Target: STAS/SEC14 domain-containing protein from an Anaerolineae bacterium: MAIQSDWLVPNTVILTRYSGAPTEEEILNNSDETIALIDSSDAPFVHVIVDSAEVTKSPPLSVTVKTAKASPRHQRAGWILTVGGQNALVQFATSIARQLLQVRTQNFDTIDDAIAYLKTVDETIDWSQIRTELIRS

Starting nanobody, numbered sequentially along the chain: EVQLQESGGGLVQAGGSLRLSCAASGSSLSIYNAGWYRQAPGKQREVVAVIFTDGSAQYVDSVKGRFTISRDNAKNTVYLQMNSLKPEDTAVYYCNVQRAGNPNIEEWGKGTLVTVSS

Backbone model:
Amino acid sequence: MAIQSDWLVPNTVILTRYSGAPTEEEILNNSDETIALIDSSDAPFVHVIVDSAEVTKSPPLSVTVKTAKASPRHQRAGWILTVGGQNALVQFATSIARQLLQVRTQNFDTIDDAIAYLKTVDETIDWSQIRTELIRS
Amino acid sequence: EVQLQESGGGLVQAGGSLRLSCAASGSSLSIYNAGWYRQAPGKQREVVAVIFTDGSAQYVDSVKGRFTISRDNAKNTVYLQMNSLKPEDTAVYYCNVQRAGNPNIEEWGKGTLVTVSS
Repeated sequence: MAIQSDWLVPNTVILTRYSGAPTEEEILNNSDETIALIDSSDAPFVHVIVDSAEVTKSPPLSVTVKTAKASPRHQRAGWILTVGGQNALVQFATSIARQLLQVRTQNFDTIDDAIAYLKTVDETIDWSQIRTELIRS
Repeated sequence: EVQLQESGGGLVQAGGSLRLSCAASGSSLSIYNAGWYRQAPGKQREVVAVIFTDGSAQYVDSVKGRFTISRDNAKNTVYLQMNSLKPEDTAVYYCNVQRAGNPNIEEWGKGTLVTVSS
């Protein structure tokens, strides 16, 4: 699968990993999966770290815009933190998401930097439950 | 800090052409990815075209084949050539830049109005 999502920290932080050449269908399915994960949590906000470091071919701009418009929004979605990506379109996606989805978003070089940011903006996250095996897999 | 000023908007009949310019000051555009967005009355602002530091460009489907984004780093300017204009292209057009490698650094122009009459 080109996109996989799972809890990095149960209930509060999702890690989504993109790899290879994600398709429109895979992006839309992952959006639905993300909503289901947020629904399964009682936390006031659920944050998502999106790691694009393993993307080898980004989707075209038209697909990126179409999938952003079609993606359901969740009232309890918190920060969306983007990580990595050597592709400039992946980096530009932050601006697209901010304008189309009006979400809190910021980009980081590494997952560790994104985690450090989350520690400053949401002190309710229980980092003792972090599933570090997902970062190193 | 980079500042952006759009120009070139105006009234044009359907089928006509306009060229928008986005002049930057305060920093070199060579380290920025750039884009044009537009906002029609009562609608959300939407991306139209992007151009990256390597000169490659991408477009949304509704303008592909009709619009061309380009950059001239020597003039510190980004352009949008709009051909075969349609009334649905009527919007305020905004220039946007985002620092390559650090998308948190982002700036917007004030916008230029394009009106396409039928």

All structures and binding outcomes were computed with a model, and none was measured.

## Mutant 1

Changing nanobody asparagine 33 to aspartate, tyrosine 59 to valine and glycine 101 to leucine made predicted binding much weaker. Asn33 in CDR1 had rested against target Phe92, Tyr59 in CDR2 had grazed target Leu61 and Ser62, and the Gly101 backbone in CDR3 had hydrogen-bonded to target Gln91. The model could not place the mutant reliably. A charge beside Phe92 may have been costly, but no mutation was isolated.

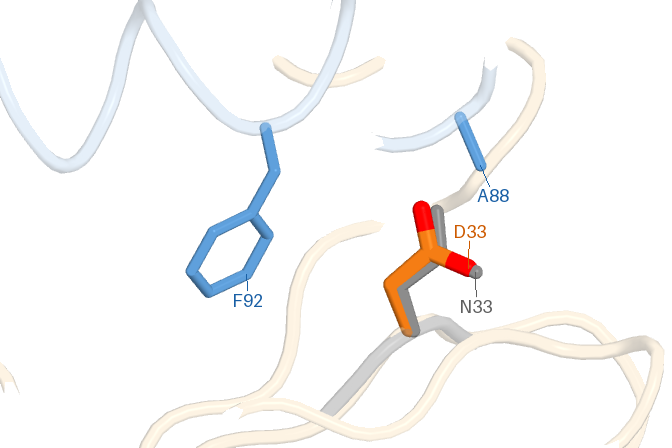
Asparagine 33 to aspartate, overlaid on the earlier pose near target Ala88 and Phe92, with the old side chain gray, the new orange and target residues blue. Throughout, dashed lines are the polar contacts of just the one model drawn; the text follows the consensus of the predictions, so the two can differ.

## Mutant 2

With glutamine 98 changed to phenylalanine, predicted affinity decreased sharply. This CDR3 glutamine had lain against target Phe92. Although an aromatic partner seemed chemically reasonable, no reliable pose emerged, so the ring perhaps did not fit these surroundings.

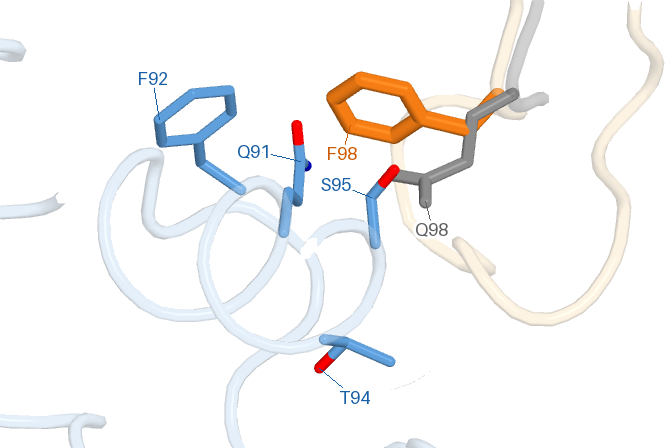
Glutamine 98 to phenylalanine near target Gln91, Phe92 and Ser95.

## Mutant 3

Mutating glutamate 106 to aspartate gave a design that underperformed the start in silico. The CDR3 residue kept its salt bridge to target Arg98 but lost its hydrogen bond to target Ser95, probably because the shorter side chain could not reach both.

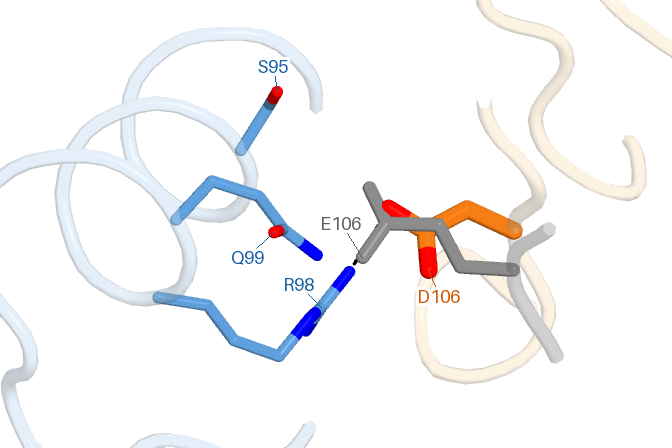
Glutamate 106 to aspartate near target Ser95, Arg98 and Gln99.

## Mutant 4

Phenylalanine 52 to tyrosine, tyrosine 59 to tryptophan and asparagine 104 to threonine together were predicted to bind far worse. Phe52 in CDR2 had covered target Ala88 and Leu89, while Asn104 in CDR3 had touched target Gln106 and hydrogen-bonded to the backbone of target Asn107. Without a dependable pose, the effects of enlarging the rings and replacing the amide could not be separated.

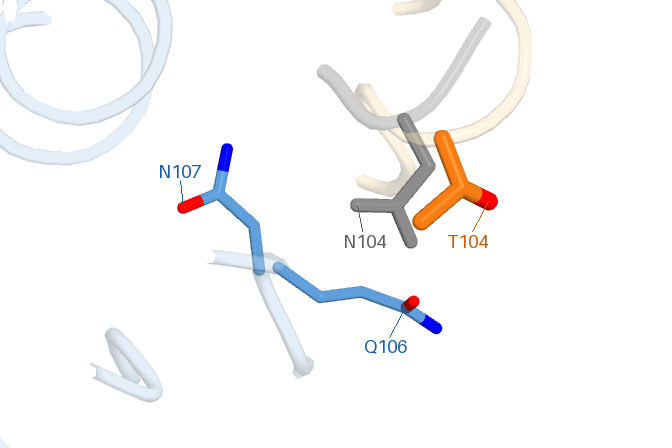
Asparagine 104 to threonine near target Gln106 and Asn107.

## Mutant 5

Changing proline 103 to glycine left predicted binding about the same. Close CDR3 contact with target Gln91 and Asn107 became marginal, and nanobody Gly101 lost its backbone hydrogen bond to target Gln91. These contacts apparently mattered little here. The starting design was retained.

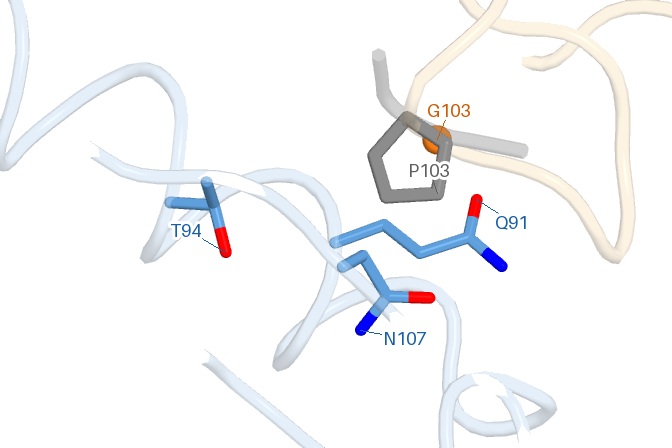
Proline 103 to glycine near target Gln91, Thr94 and Asn107.

## Mutant 6

Asparagine 104 to phenylalanine made the nanobody much less likely to bind, by the model. No convincing complex formed. Phenylalanine cannot reproduce the side-chain hydrogen bond to the backbone of target Asn107, suggesting that this strand favored a small amide.

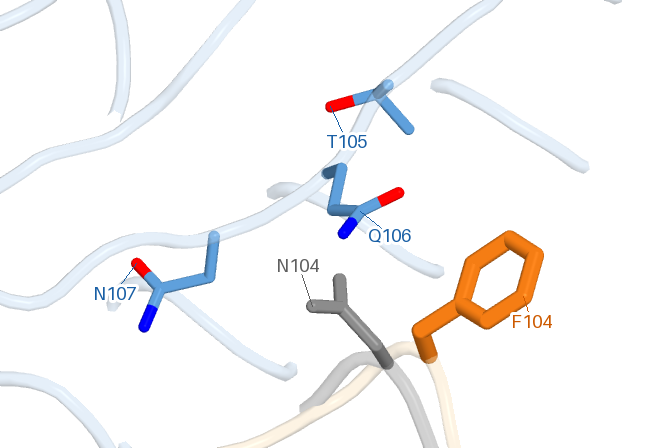
Asparagine 104 to phenylalanine near target Gln106 and Asn107.

## Mutant 7

After phenylalanine 52 was changed to proline, predicted affinity increased greatly. The old ring had contacted target Ala88 and Leu89, whereas proline met Ala88 and Phe92, and nanobody Gln58 took up contact with target Leu89. Nanobody Asn33 and Arg45 gained hydrogen bonds to target Gln91 and Gln99, respectively, although nanobody Tyr37 lost its bond to target Ser95. The compact ring may have let CDR2 settle better against this helix. This became the best design so far.

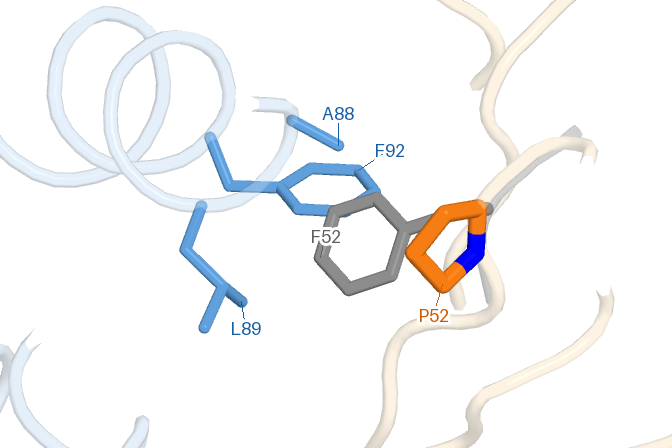
Phenylalanine 52 to proline near target Ala88, Leu89 and Phe92.

## Mutant 8

Combining glutamine 98 to phenylalanine, glycine 101 to threonine and glutamate 106 to threonine outperformed mutant 7 in silico. Phe98 gave up glutamine's hydrogen bond to target Ser95 but lay across target Gln91, Phe92 and Ser95. The backbone hydrogen bond to target Gln91 passed from nanobody residue 101 to Ala100. Thr106 lost glutamate's bonds to target Ser95 and Arg98, while nanobody Asn104 gained one to that arginine.

Phe98 had fared badly alone, so Pro52 or the threonines may have helped accommodate it. All three mutations were carried forward.

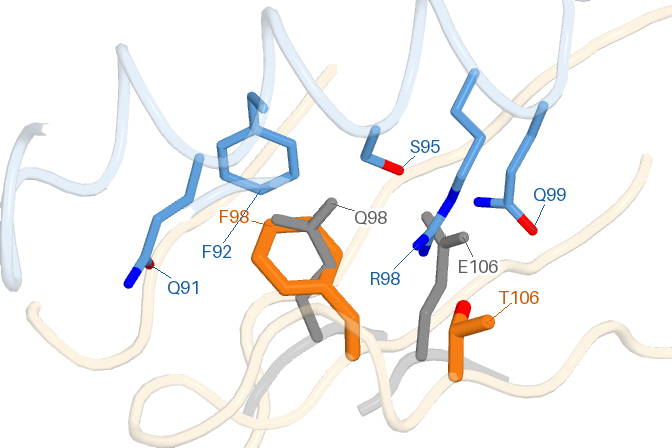
Glutamine 98 to phenylalanine and glutamate 106 to threonine near target Phe92, Ser95 and Arg98.

## Mutant 9

Asparagine 33 to isoleucine, alanine 34 to leucine and proline 103 to threonine weakened predicted binding substantially relative to mutant 8. Ile33 touched target Gln91 and Phe92 but lacked asparagine's hydrogen bond to Gln91. Leu34 made no lasting target contact, and Thr103 lost proline's contacts with target Gln91 and Asn107. The nanobody shifted, possibly because of the added bulk in CDR1.

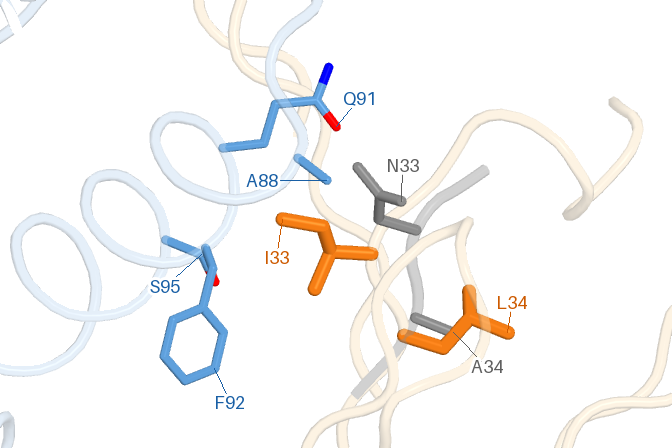
Asparagine 33 to isoleucine and alanine 34 to leucine near target Gln91 and Phe92.

## Mutant 10

With proline 52 changed to isoleucine, the design was predicted to bind much worse. Both residues contacted target Ala88 and Phe92, so the contacts did not explain the drop. Since phenylalanine had also done worse, proline's compact shape or backbone constraint probably mattered more than hydrophobicity.

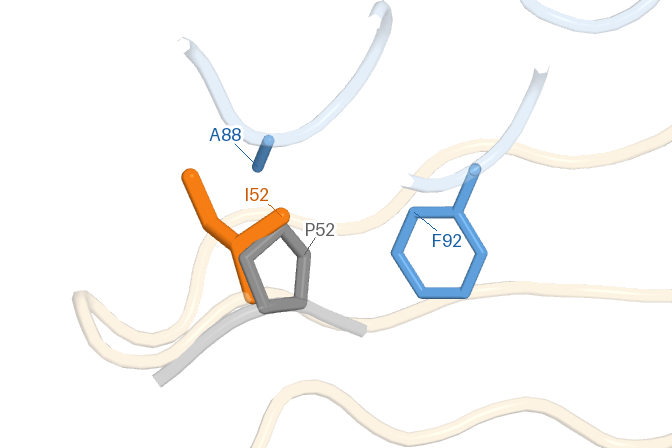
Proline 52 to isoleucine near target Ala88 and Phe92.

## Mutant 11

Predicted affinity decreased with phenylalanine 98 to leucine, alanine 100 to proline and proline 103 to glutamate. Leu98 preserved the contacts with target Gln91, Phe92 and Ser95, and Pro100 kept the backbone bond to Gln91. Glu103, however, left the target surface, nanobody Pro52 lost target Phe92, and nanobody Asn104 lost its bond to target Arg98. Any of these losses could have contributed.

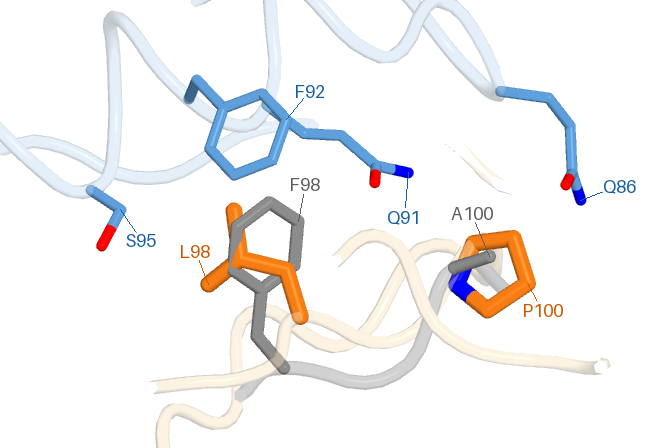
Phenylalanine 98 to leucine and alanine 100 to proline near target Gln91 and Phe92.

## Mutant 12

The mutant with alanine 100 to arginine, asparagine 104 to tyrosine and threonine 106 to isoleucine greatly underperformed in silico. Arg100 and Tyr104 still touched target Gln91 and Arg98, respectively, but the hydrogen bonds to them were gone. Ile106 drew closer to target Gln99, and the pose moved. Larger side chains seemed a poor exchange for CDR3's polar bonds.

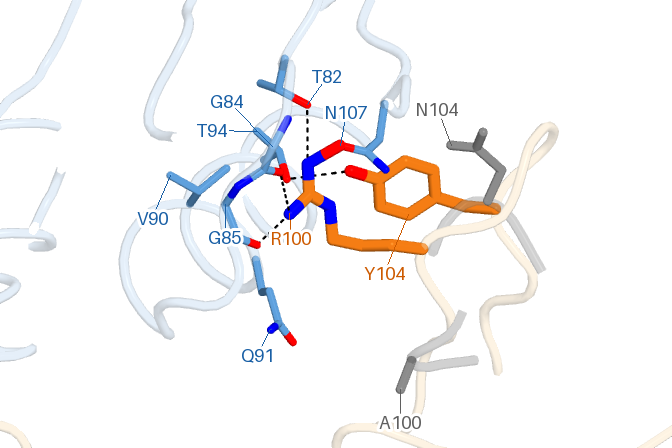
Asparagine 104 to tyrosine and alanine 100 to arginine near target Gln91, Thr94 and Asn107.

## Mutant 13

Glycine 35 to alanine, glutamine 58 to glutamate and isoleucine 105 to arginine gave stronger predicted binding than mutant 8. Ala35 in CDR1 now brushed target Phe92. Glu58 in CDR2 kept the contact and backbone hydrogen bond with target Leu61 but lost target Leu89. Residue 105 in CDR3 had no lasting target contact before or after.

A carboxylate may accept that backbone bond more strongly, and nanobody Val60 gained contact with target Leu61, but the contacts did not single out a cause. All three mutations entered the best design so far.

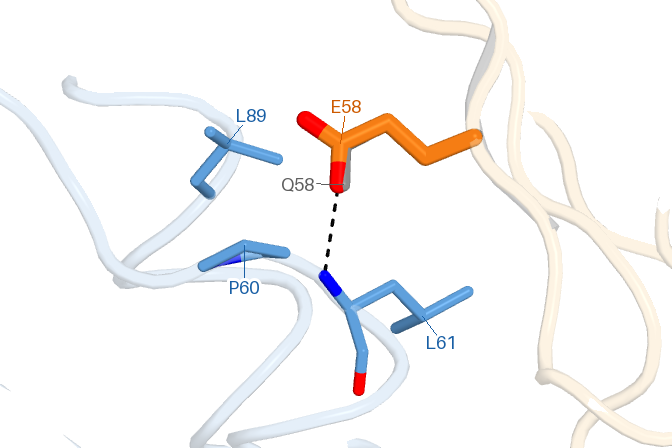
Glutamine 58 to glutamate near target Pro60, Leu61 and Leu89.

## Mutant 14

Changing tyrosine 59 to phenylalanine, phenylalanine 98 to methionine and asparagine 104 to glutamine made binding far less likely than for mutant 13, by the model. Residue 59 stayed peripheral, and Met98 still met target Gln91 and Phe92. Gln104 kept the bond to the target Asn107 backbone but lost those to target Arg98 and Gln106, suggesting that the amide's length mattered.

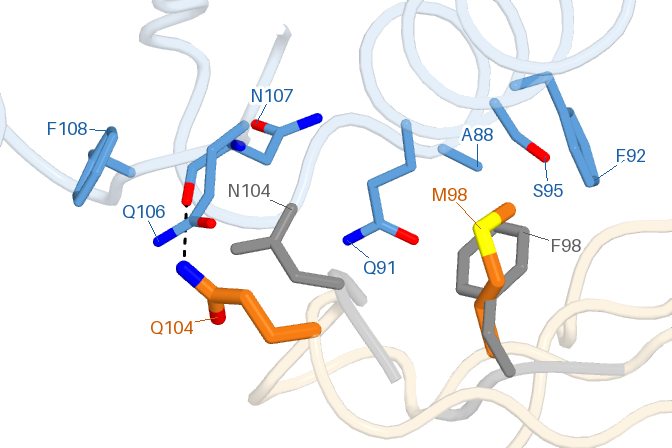
Asparagine 104 to glutamine and phenylalanine 98 to methionine near target Phe92, Gln106 and Asn107.

## Mutant 15

Tyrosine 59 to phenylalanine, phenylalanine 98 to tyrosine and threonine 106 to tyrosine sharply decreased predicted affinity. Residue 59's contacts were unchanged, and Tyr106 leaned on target Gln99. Tyr98 touched target Gln91 and Ser95, but both it and nanobody Asn33 lost target Phe92. Uncovering that hydrophobic ring was a plausible cost.

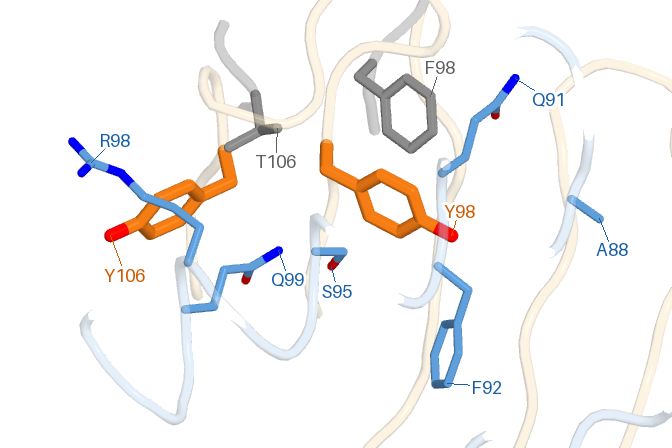
Phenylalanine 98 to tyrosine and threonine 106 to tyrosine near target Phe92, Ser95 and Gln99.

## Mutant 16

Phenylalanine 98 to proline was predicted to bind far worse. The model found no trustworthy pose. Proline removed the broad ring lying against target Gln91 and Phe92 and may also have distorted the base of CDR3.

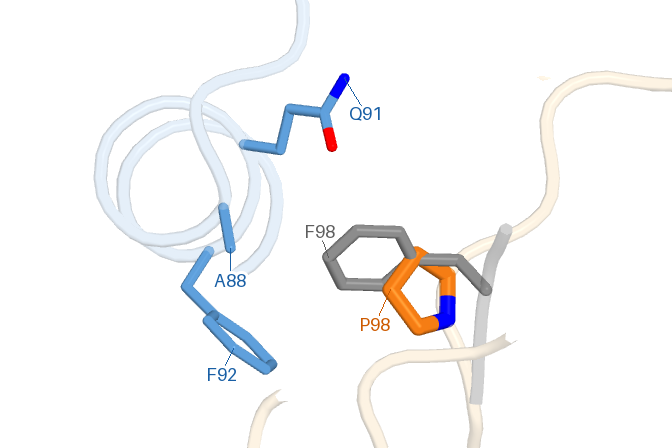
Phenylalanine 98 to proline, overlaid on the earlier pose near target Ala88, Gln91 and Phe92.

## Mutant 17

With phenylalanine 98 to tyrosine, alanine 100 to tyrosine and asparagine 104 to glycine, predicted binding was much weaker. Tyr98 left target Phe92 and hydrogen-bonded to target Asn107, while Tyr100 traded the backbone bond to target Gln91 for a bond to the target Phe108 backbone. Gly104 lost asparagine's hydrogen bonds, which the new ones apparently could not replace.

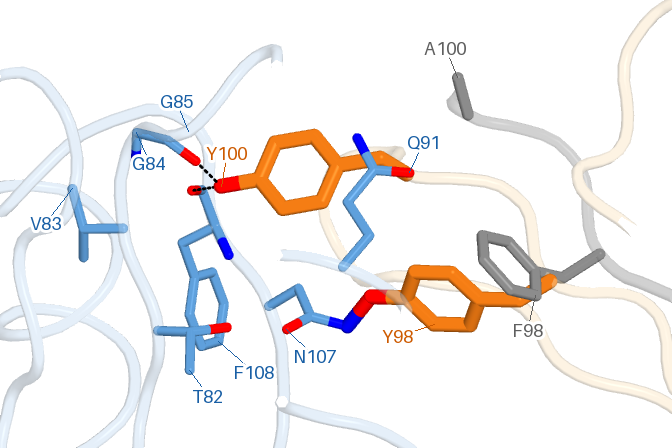
Alanine 100 to tyrosine and phenylalanine 98 to tyrosine near target Gln91, Asn107 and Phe108.

## Mutant 18

Mutating isoleucine 31 to aspartate left predicted affinity essentially unchanged. Neither residue at this CDR1 position held contact with the target, which probably explained the tolerance. The mutation was not kept.

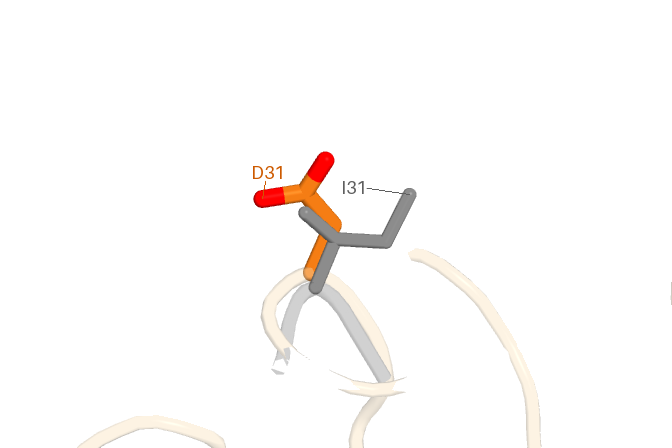
Isoleucine 31 to aspartate, with no target residue close enough to draw.

## What the predictions favored

Mutant 13 was the best overall, with a confidently modelled interface and much stronger predicted binding than the start. It carried the new residues Ala35, Pro52, Glu58, Phe98, Thr101, Arg105 and Thr106.

Final sequence: EVQLQESGGGLVQAGGSLRLSCAASGSSLSIYNAAWYRQAPGKQREVVAVIPTDGSAEYVDSVKGRFTISRDNAKNTVYLQMNSLKPEDTAVYYCNVFRATNPNRTEWGKGTLVTVSS

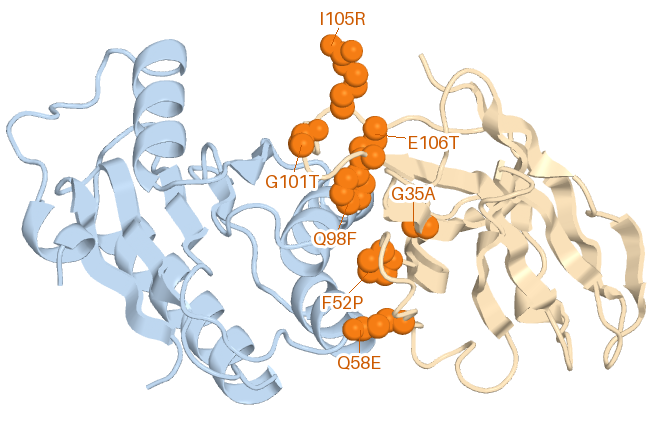
The final complex, with the target pale blue, the nanobody pale orange and side chains differing from the start as orange spheres.

The predictions favored surrounding target Phe92 with nanobody Asn33, Val50, Pro52 and Phe98. Proline at 52 was the only mutation to raise predicted affinity alone, while phenylalanine at 98 was favored only alongside other changes. Target Leu61 suited the nanobody's valines at 50 and 60, with a hydrogen-bond acceptor at 58 for its backbone.

On the polar side, the model favored nanobody Asn104 bonding to target Arg98, Gln106 and the Asn107 backbone, and nanobody Ala100 offering its backbone to target Gln91. Untested framework residues completed the interface: Glu46 and Asp61 formed salt bridges with target Lys69 and Lys66, Val47 met target Ile96, and Tyr37 and Trp108 flanked target Gln99.

The predictions argued against larger hydrophobic residues at nanobody position 52, replacing Asn104 or the established Phe98, and bulky residues at 100 and 106, although much of that evidence came from combined mutations.